Reading replacements in a minibinder for a durian SKP1-like protein

The target is the SKP1-like protein of Durio zibethinus: MLSSKKSRVLKIKTSDNEIFEVEEAVATMSKTIKIMAEDCSGEVIPLNNVHSTIFARVIEWCKKHVDDGEDLEYYKGALKNWDATFFEVDQAVLYHLLTAANSLDIKPLLHQGCQRFVDMINGKTVEEIRQLLHIKNDFTNEEEDETLKKLWSSVMGMNSFILL

The starting design, an 88-residue minibinder, is: NEEEEKKEIAKKYIKTILFLIRVLIYLAEQQGDKDSLKKVKKIQRLVIYVIKQYKDDLEKLIELLQIIIYMLKVILQQLEKKQEKKEQ

Predicted complex (target, then binder):
Amino acid sequence: MLSSKKSRVLKIKTSDNEIFEVEEAVATMSKTIKIMAEDCSGEVIPLNNVHSTIFARVIEWCKKHVDDGEDLEYYKGALKNWDATFFEVDQAVLYHLLTAANSLDIKPLLHQGCQRFVDMINGKTVEEIRQLLHIKNDFTNEEEDETLKKLWSSVMGMNSFILL
Amino acid sequence: NEEEEKKEIAKKYIKTILFLIRVLIYLAEQQGDKDSLKKVKKIQRLVIYVIKQYKDDLEKLIELLQIIIYMLKVILQQLEKKQEKKEQ
């Protein structure tokens, strides 16, 4: 009967008003949720910017990675394979996972998602990537060059060694 | 005020991104890593588009700039791993 580690369950409400009941250890892999849980003792934690379908994927990843056990060679190998399979998603899902991981401050998830995105870039044109991110390109070549010069001038004019 | 703070955060992230891009281009050229160089240059163009598209939506701008910073850090890690393999 005795469990060496019992954790309470947090109630989390997504942007589409779905309620998730998540073990505290799993949910607090998100620093955002950890902070909100400390502020909202016992209450439902609202996530106004994460849809339930994406949050379910985030929690799936967190459940897989919450283990604070030993860093065994075999376990790490199996986990790397699982991670690779987890990110075999269409590009829209990948984008939403990135924004959710960033908003929820889950750095290891964000890092893995960015790795997948960066590896994908070589196979896509800038136009394809821009469309994935819903970014309108209405620059002429001259406007693009002038904007880049303007950005560099702004950065250099603000004393670039302060930029660290 | 909150709007002014977000403008300063966005400026800081843009400066960080431009600095990282310069460093990564230099490193990729030094290693002869054309694939990494192409990635960084594509991201450089995306930064321009992100700024123009979201200059009036600072919350979204900051979100995307943060993601771009992480993408650049991933490329740095990939270059470091390639360098370690060459030295072995």

Every structure and outcome here is a computed prediction, and none comes from an assay.

What happens when the starting binder takes R22F, D35K, Y70E and V74M? The mutant scores far below the start and is dropped. It has no reliable placement on the target. Binder Y70 originally lies against target L110 and C114, and V74 against C114, Q115 and V118, so a charge or a longer side chain may fit badly there. The other two replacements could also be responsible.

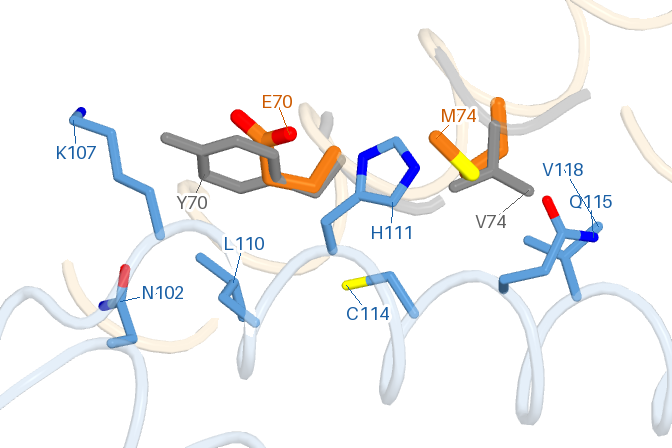
V74M and Y70E near target L110, C114 and V118, with old side chains gray, new ones orange and target residues blue. In every panel, a dashed line is a polar contact in that particular model; the discussion ignores those that don't recur across predictions.

How does the starting binder fare with K11E, E29K, Q53R and Q77E? This mutant scores above it and becomes the baseline. On helix 2, R53 keeps glutamine's contact with target I135 and K136 but trades a hydrogen bond for a salt bridge to target D138. E77 retains the hydrogen bond to target H111 and adds packing. Either could help, though neither is tested alone; positions 11 and 29 make no steady contact.

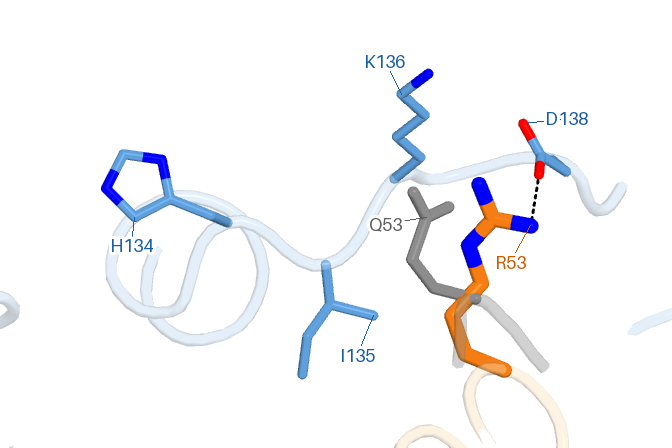
Q53R beside target I135, K136 and D138.

What does E2R do at the start of helix 1? It scores above the baseline and is carried forward. Neither side chain steadily touches the target, so contacts do not explain the gain.

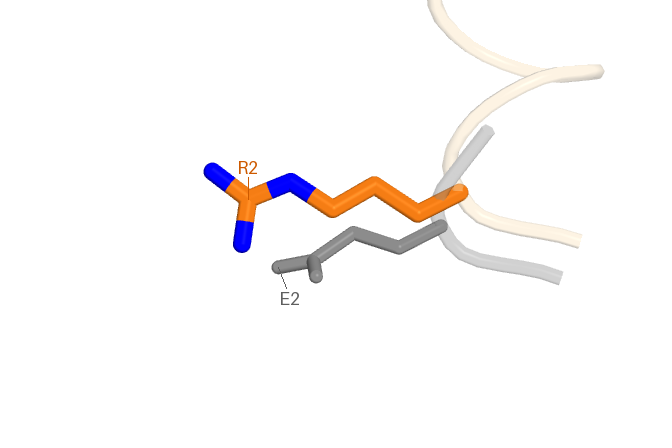
E2R, with no target residue close enough to draw.

Where do L18H, Q44E, L46E and E77R leave the design? The mutant lands far below the baseline and is discarded. No dependable binding arrangement emerges. Binder L46 normally nestles among target I129, R130, L133 and I135, a largely nonpolar site where burying a charge is probably costly. The other replacements also alter interface residues, so the cause stays uncertain.

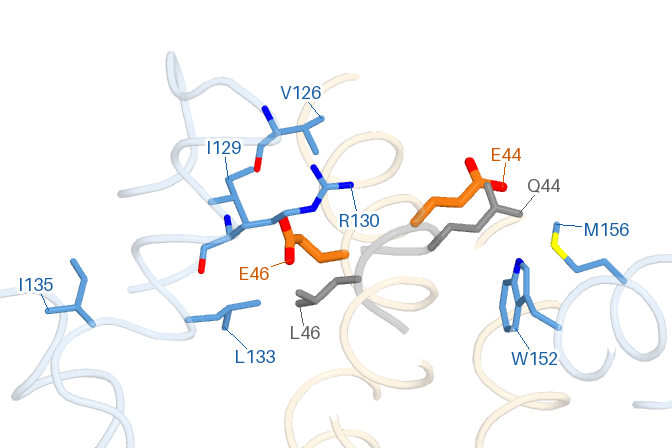
L46E and Q44E near target I129, L133, I135 and W152.

What follows from V74I, one extra carbon on helix 3? It scores below the baseline, and valine stays. Isoleucine meets the same target residues, H111, C114, Q115 and V118, but binder I75 loses target V118 and binder Q78 loses its hydrogen bond to target D119. The added bulk may push the helix slightly away.

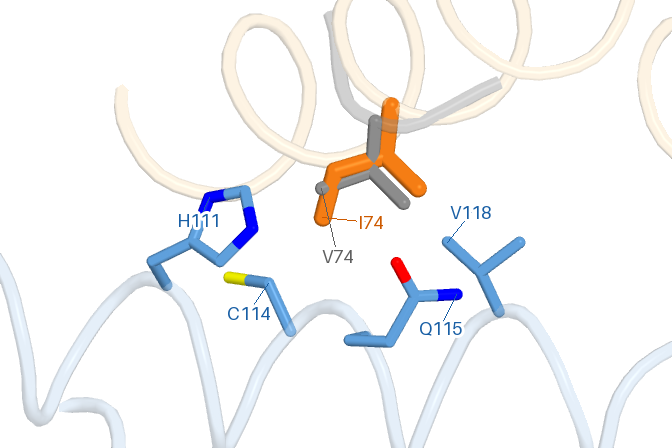
V74I among target H111, C114, Q115 and V118.

How do L18V, Q44N, I51L and I67V compare? Together they score far below the baseline and are set aside. V67 only grazes the target where isoleucine rested against L98, T99 and N102. L51 loses target L151, and V18 exchanges target W152 and V155 for M156, while N44 keeps W152. These chemically mild changes may add up to a looser fit.

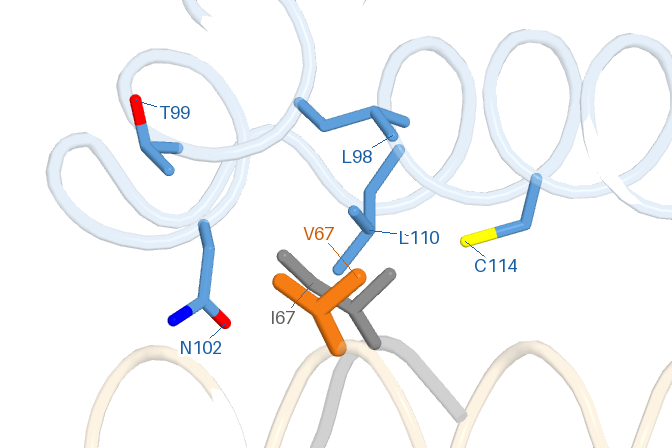
I67V facing target L98, T99 and N102.

What comes of I43L on helix 2? The mutant scores above the baseline and takes its place. Both side chains touch target I121, so the contacts offer no explanation. Leucine may fit more comfortably, or help through its greater preference for helices.

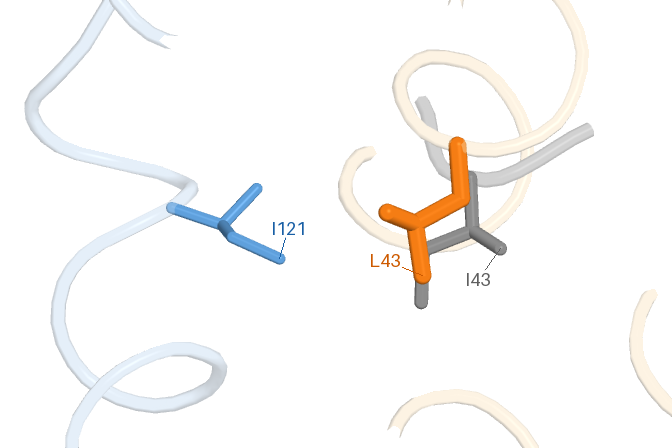
I43L next to target I121.

And what of the same exchange on helix 1, I25L? It scores about level with the baseline and is not adopted. Neither residue has a lasting contact with the target, which fits the lack of effect.

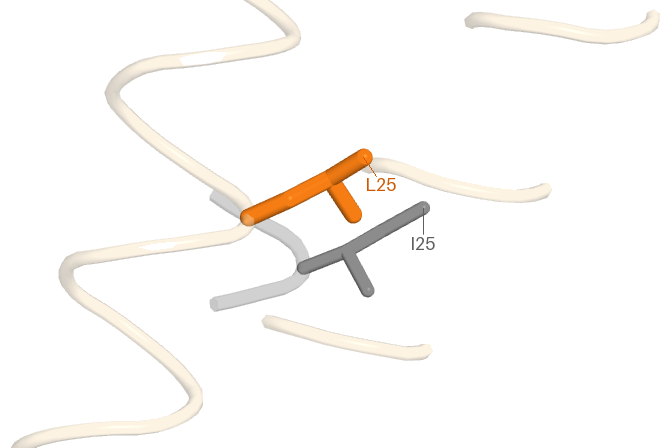
I25L, with no target residue near enough to show.

What is the effect of Q78N on helix 3? The score falls below the baseline, so glutamine remains. Binder Q78 hydrogen-bonds to target D119, whereas asparagine merely brushes Q115 and V118. It offers the same amide on a shorter arm and apparently cannot reach. Binder R45 also loses a salt bridge to target D145.

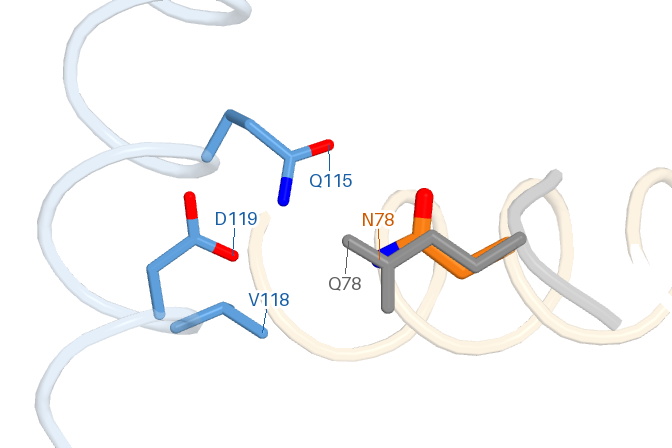
Q78N near target Q115, V118 and D119.

How does the binder respond to L18K, I25L, L64M and Q66S? The mutant scores above the baseline, and all four are carried forward. K18 gives up target V155 but lies along L151 and W152 and hydrogen-bonds to the L151 backbone, a role suited to lysine's greasy stem and polar tip. M64 keeps target I135, and S66 keeps the hydrogen bond to target N102. I25L was neutral alone, and the credit cannot be divided among the rest.

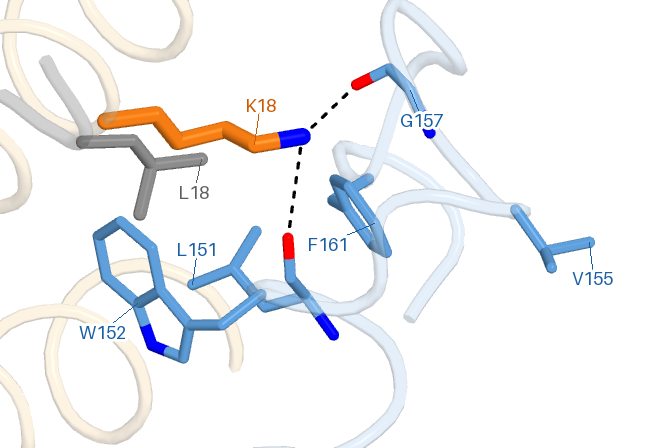
L18K beside target L151, W152 and V155.

What about D35S, L46A, R53Q and V74Y together? They score far below the baseline and are not kept. The binder's position on the target becomes uncertain. Alanine probably underfills the nonpolar site around binder position 46, while tyrosine may crowd position 74, where even isoleucine scored lower. Neither effect is isolated here.

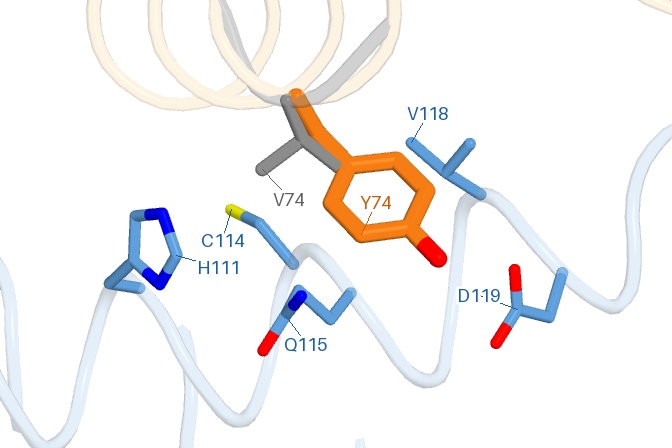
V74Y laid onto the earlier design's pose, near target H111, C114 and V118.

What does L46Q do by itself? It scores far below the baseline, and leucine stays. The binder shifts, and Q46 leaves the site formed by target I129, R130, L133 and I135, only skimming I162 and L164. The salt bridge from binder R45 to target E144 also goes. This suggests that leucine is a hydrophobic anchor, consistent with the mutants carrying glutamate or alanine here.

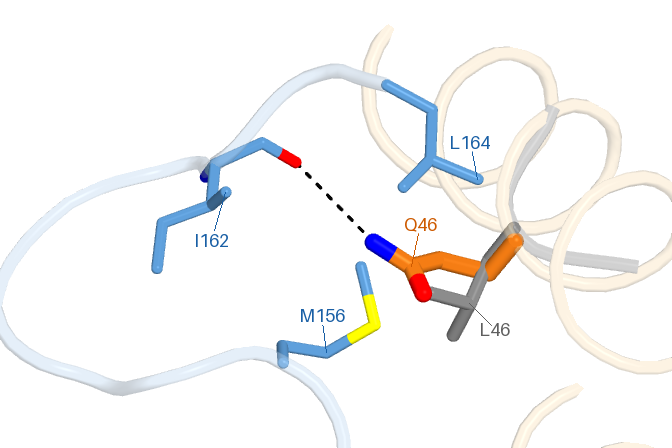
L46Q near target I162 and L164, with the old binder laid onto the new pose.

How does D35E turn out? It roughly matches the baseline, which is retained. Binder D35 hydrogen-bonds to target N122 through a backbone atom, while E35 makes only a glancing contact. That bond seems dispensable.

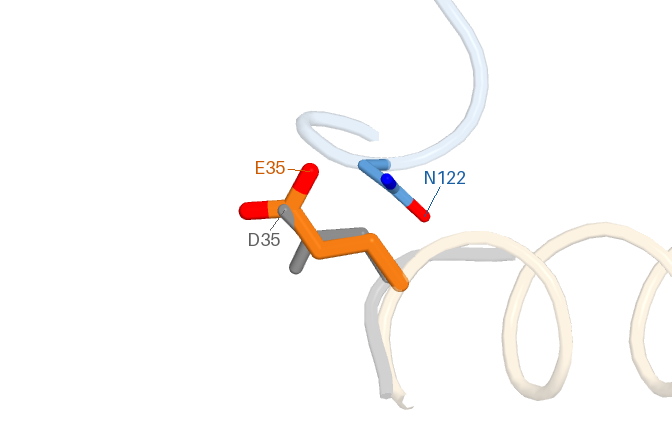
D35E beside target N122.

What results from K38E, Y49R, K52R and I67L? This mutant scores far below the baseline and is left behind. Binder Y49 spreads across target V126, R130, N137, F139 and E144. Arginine forms salt bridges with target E127 and E144, but covers less of that surface and brings positive charge close to R130. R52 loses lysine's salt bridge to target E143, L67 loses T99 and N102, and position 38 stays marginal. New salt bridges apparently cannot offset the combined losses.

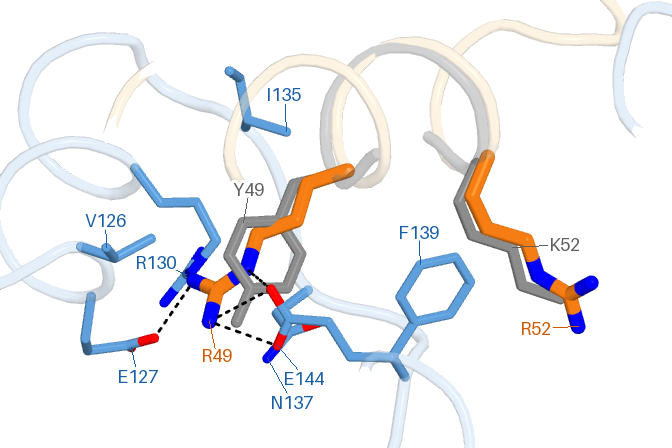
Y49R and K52R near target E127, R130, F139 and E144.

What happens with M71A on helix 3? The score is about even with the baseline, and methionine is kept. M71 touches target C114, F117, V118 and L133, while alanine reaches only F117. Binder L43 and M64 pick up F117 and L133 respectively, which may compensate.

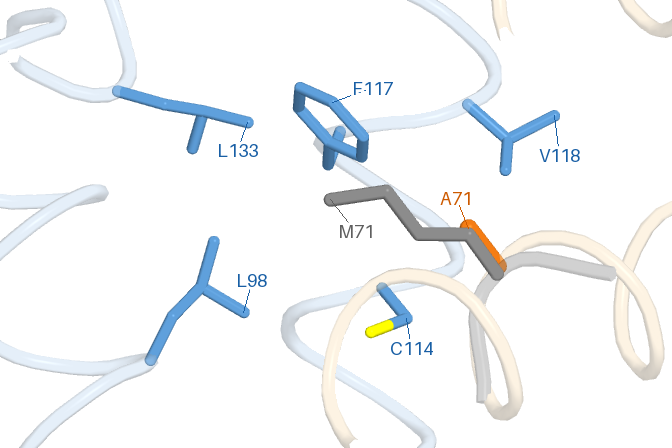
M71A facing target C114, F117, V118 and L133.

Where does I75Y land, a turn further along? It scores far below the baseline and is dropped. Tyrosine still touches target V118, but helix 2 contacts rearrange: binder K39 gains hydrogen bonds, while L46 loses target R130 and R45 loses target D145. The bulky ring may disturb how the helices sit together.

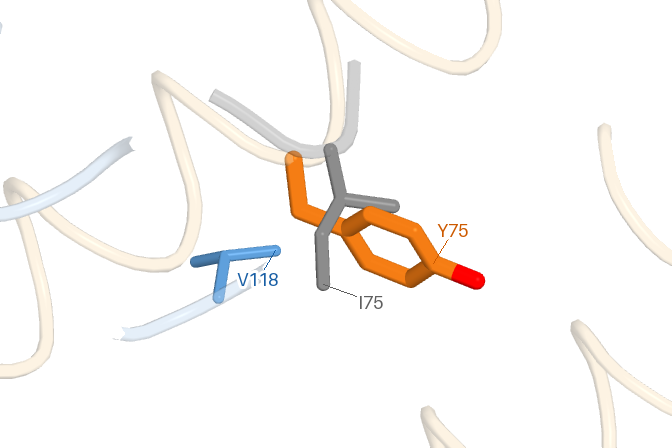
I75Y against target V118.

How does R45H fare on helix 2? It scores on a par with the baseline, and arginine remains. Histidine keeps target V126, adds L148, and replaces the salt bridges to E144 and D145 with a hydrogen bond to E144. A full positive charge therefore appears optional.

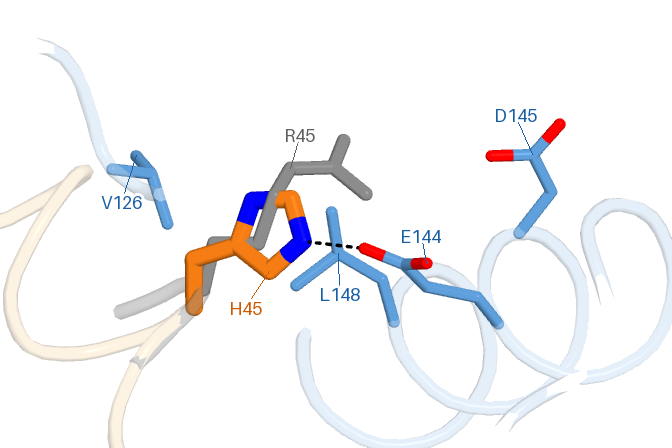
R45H among target V126, E144, D145 and L148.

What does R22K change on helix 1? The score stays about the same as the baseline's, and the replacement is not kept. Lysine touches target V155 where arginine has no steady partner, but this peripheral contact seems to add little.

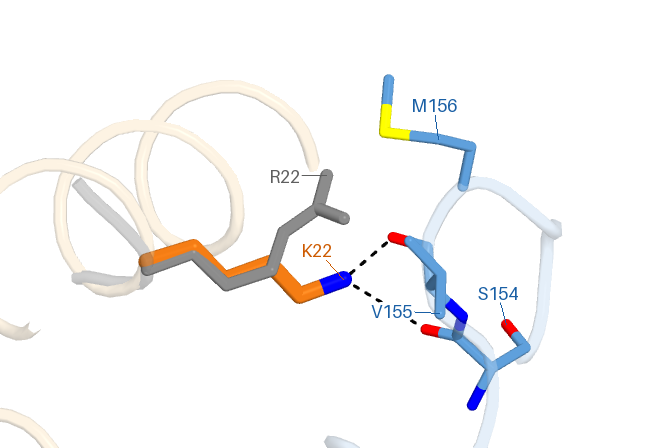
R22K near target S154, V155 and M156.

The best design carries E2R, K11E, L18K, I25L, E29K, I43L, Q53R, L64M, Q66S and Q77E. It scores far above the start, with a confidently predicted interface.

Its sequence is: NREEEKKEIAEKYIKTIKFLIRVLLYLAKQQGDKDSLKKVKKLQRLVIYVIKRYKDDLEKLIEMLSIIIYMLKVILEQLEKKQEKKEQ

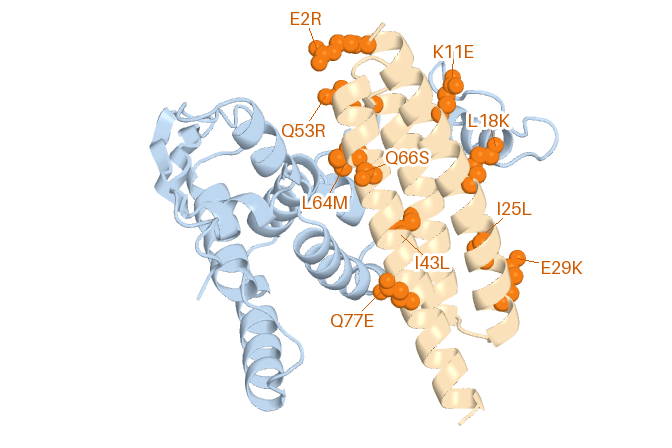
The final complex, with the target pale blue, the binder pale orange and side chains that differ from the start as orange spheres.

For this target, the predictions favor a close nonpolar fit from binder helices 2 and 3. The clearest needs are leucine at 46, against target I129, L133 and I135, and compact hydrophobic residues, V74 and I75, against target V118. Leucine is preferred to isoleucine at 43, and position 78 favors an amide long enough to reach target D119. Evidence from combined replacements also supports binder Y49, I67, K18, R53 and E77, though less firmly. Binder positions 22, 25, 35, 45 and 71 tolerate the single replacements tried. The predictions argue against polar residues at 46, extra bulk at 74 or 75, and a shorter side chain at 78.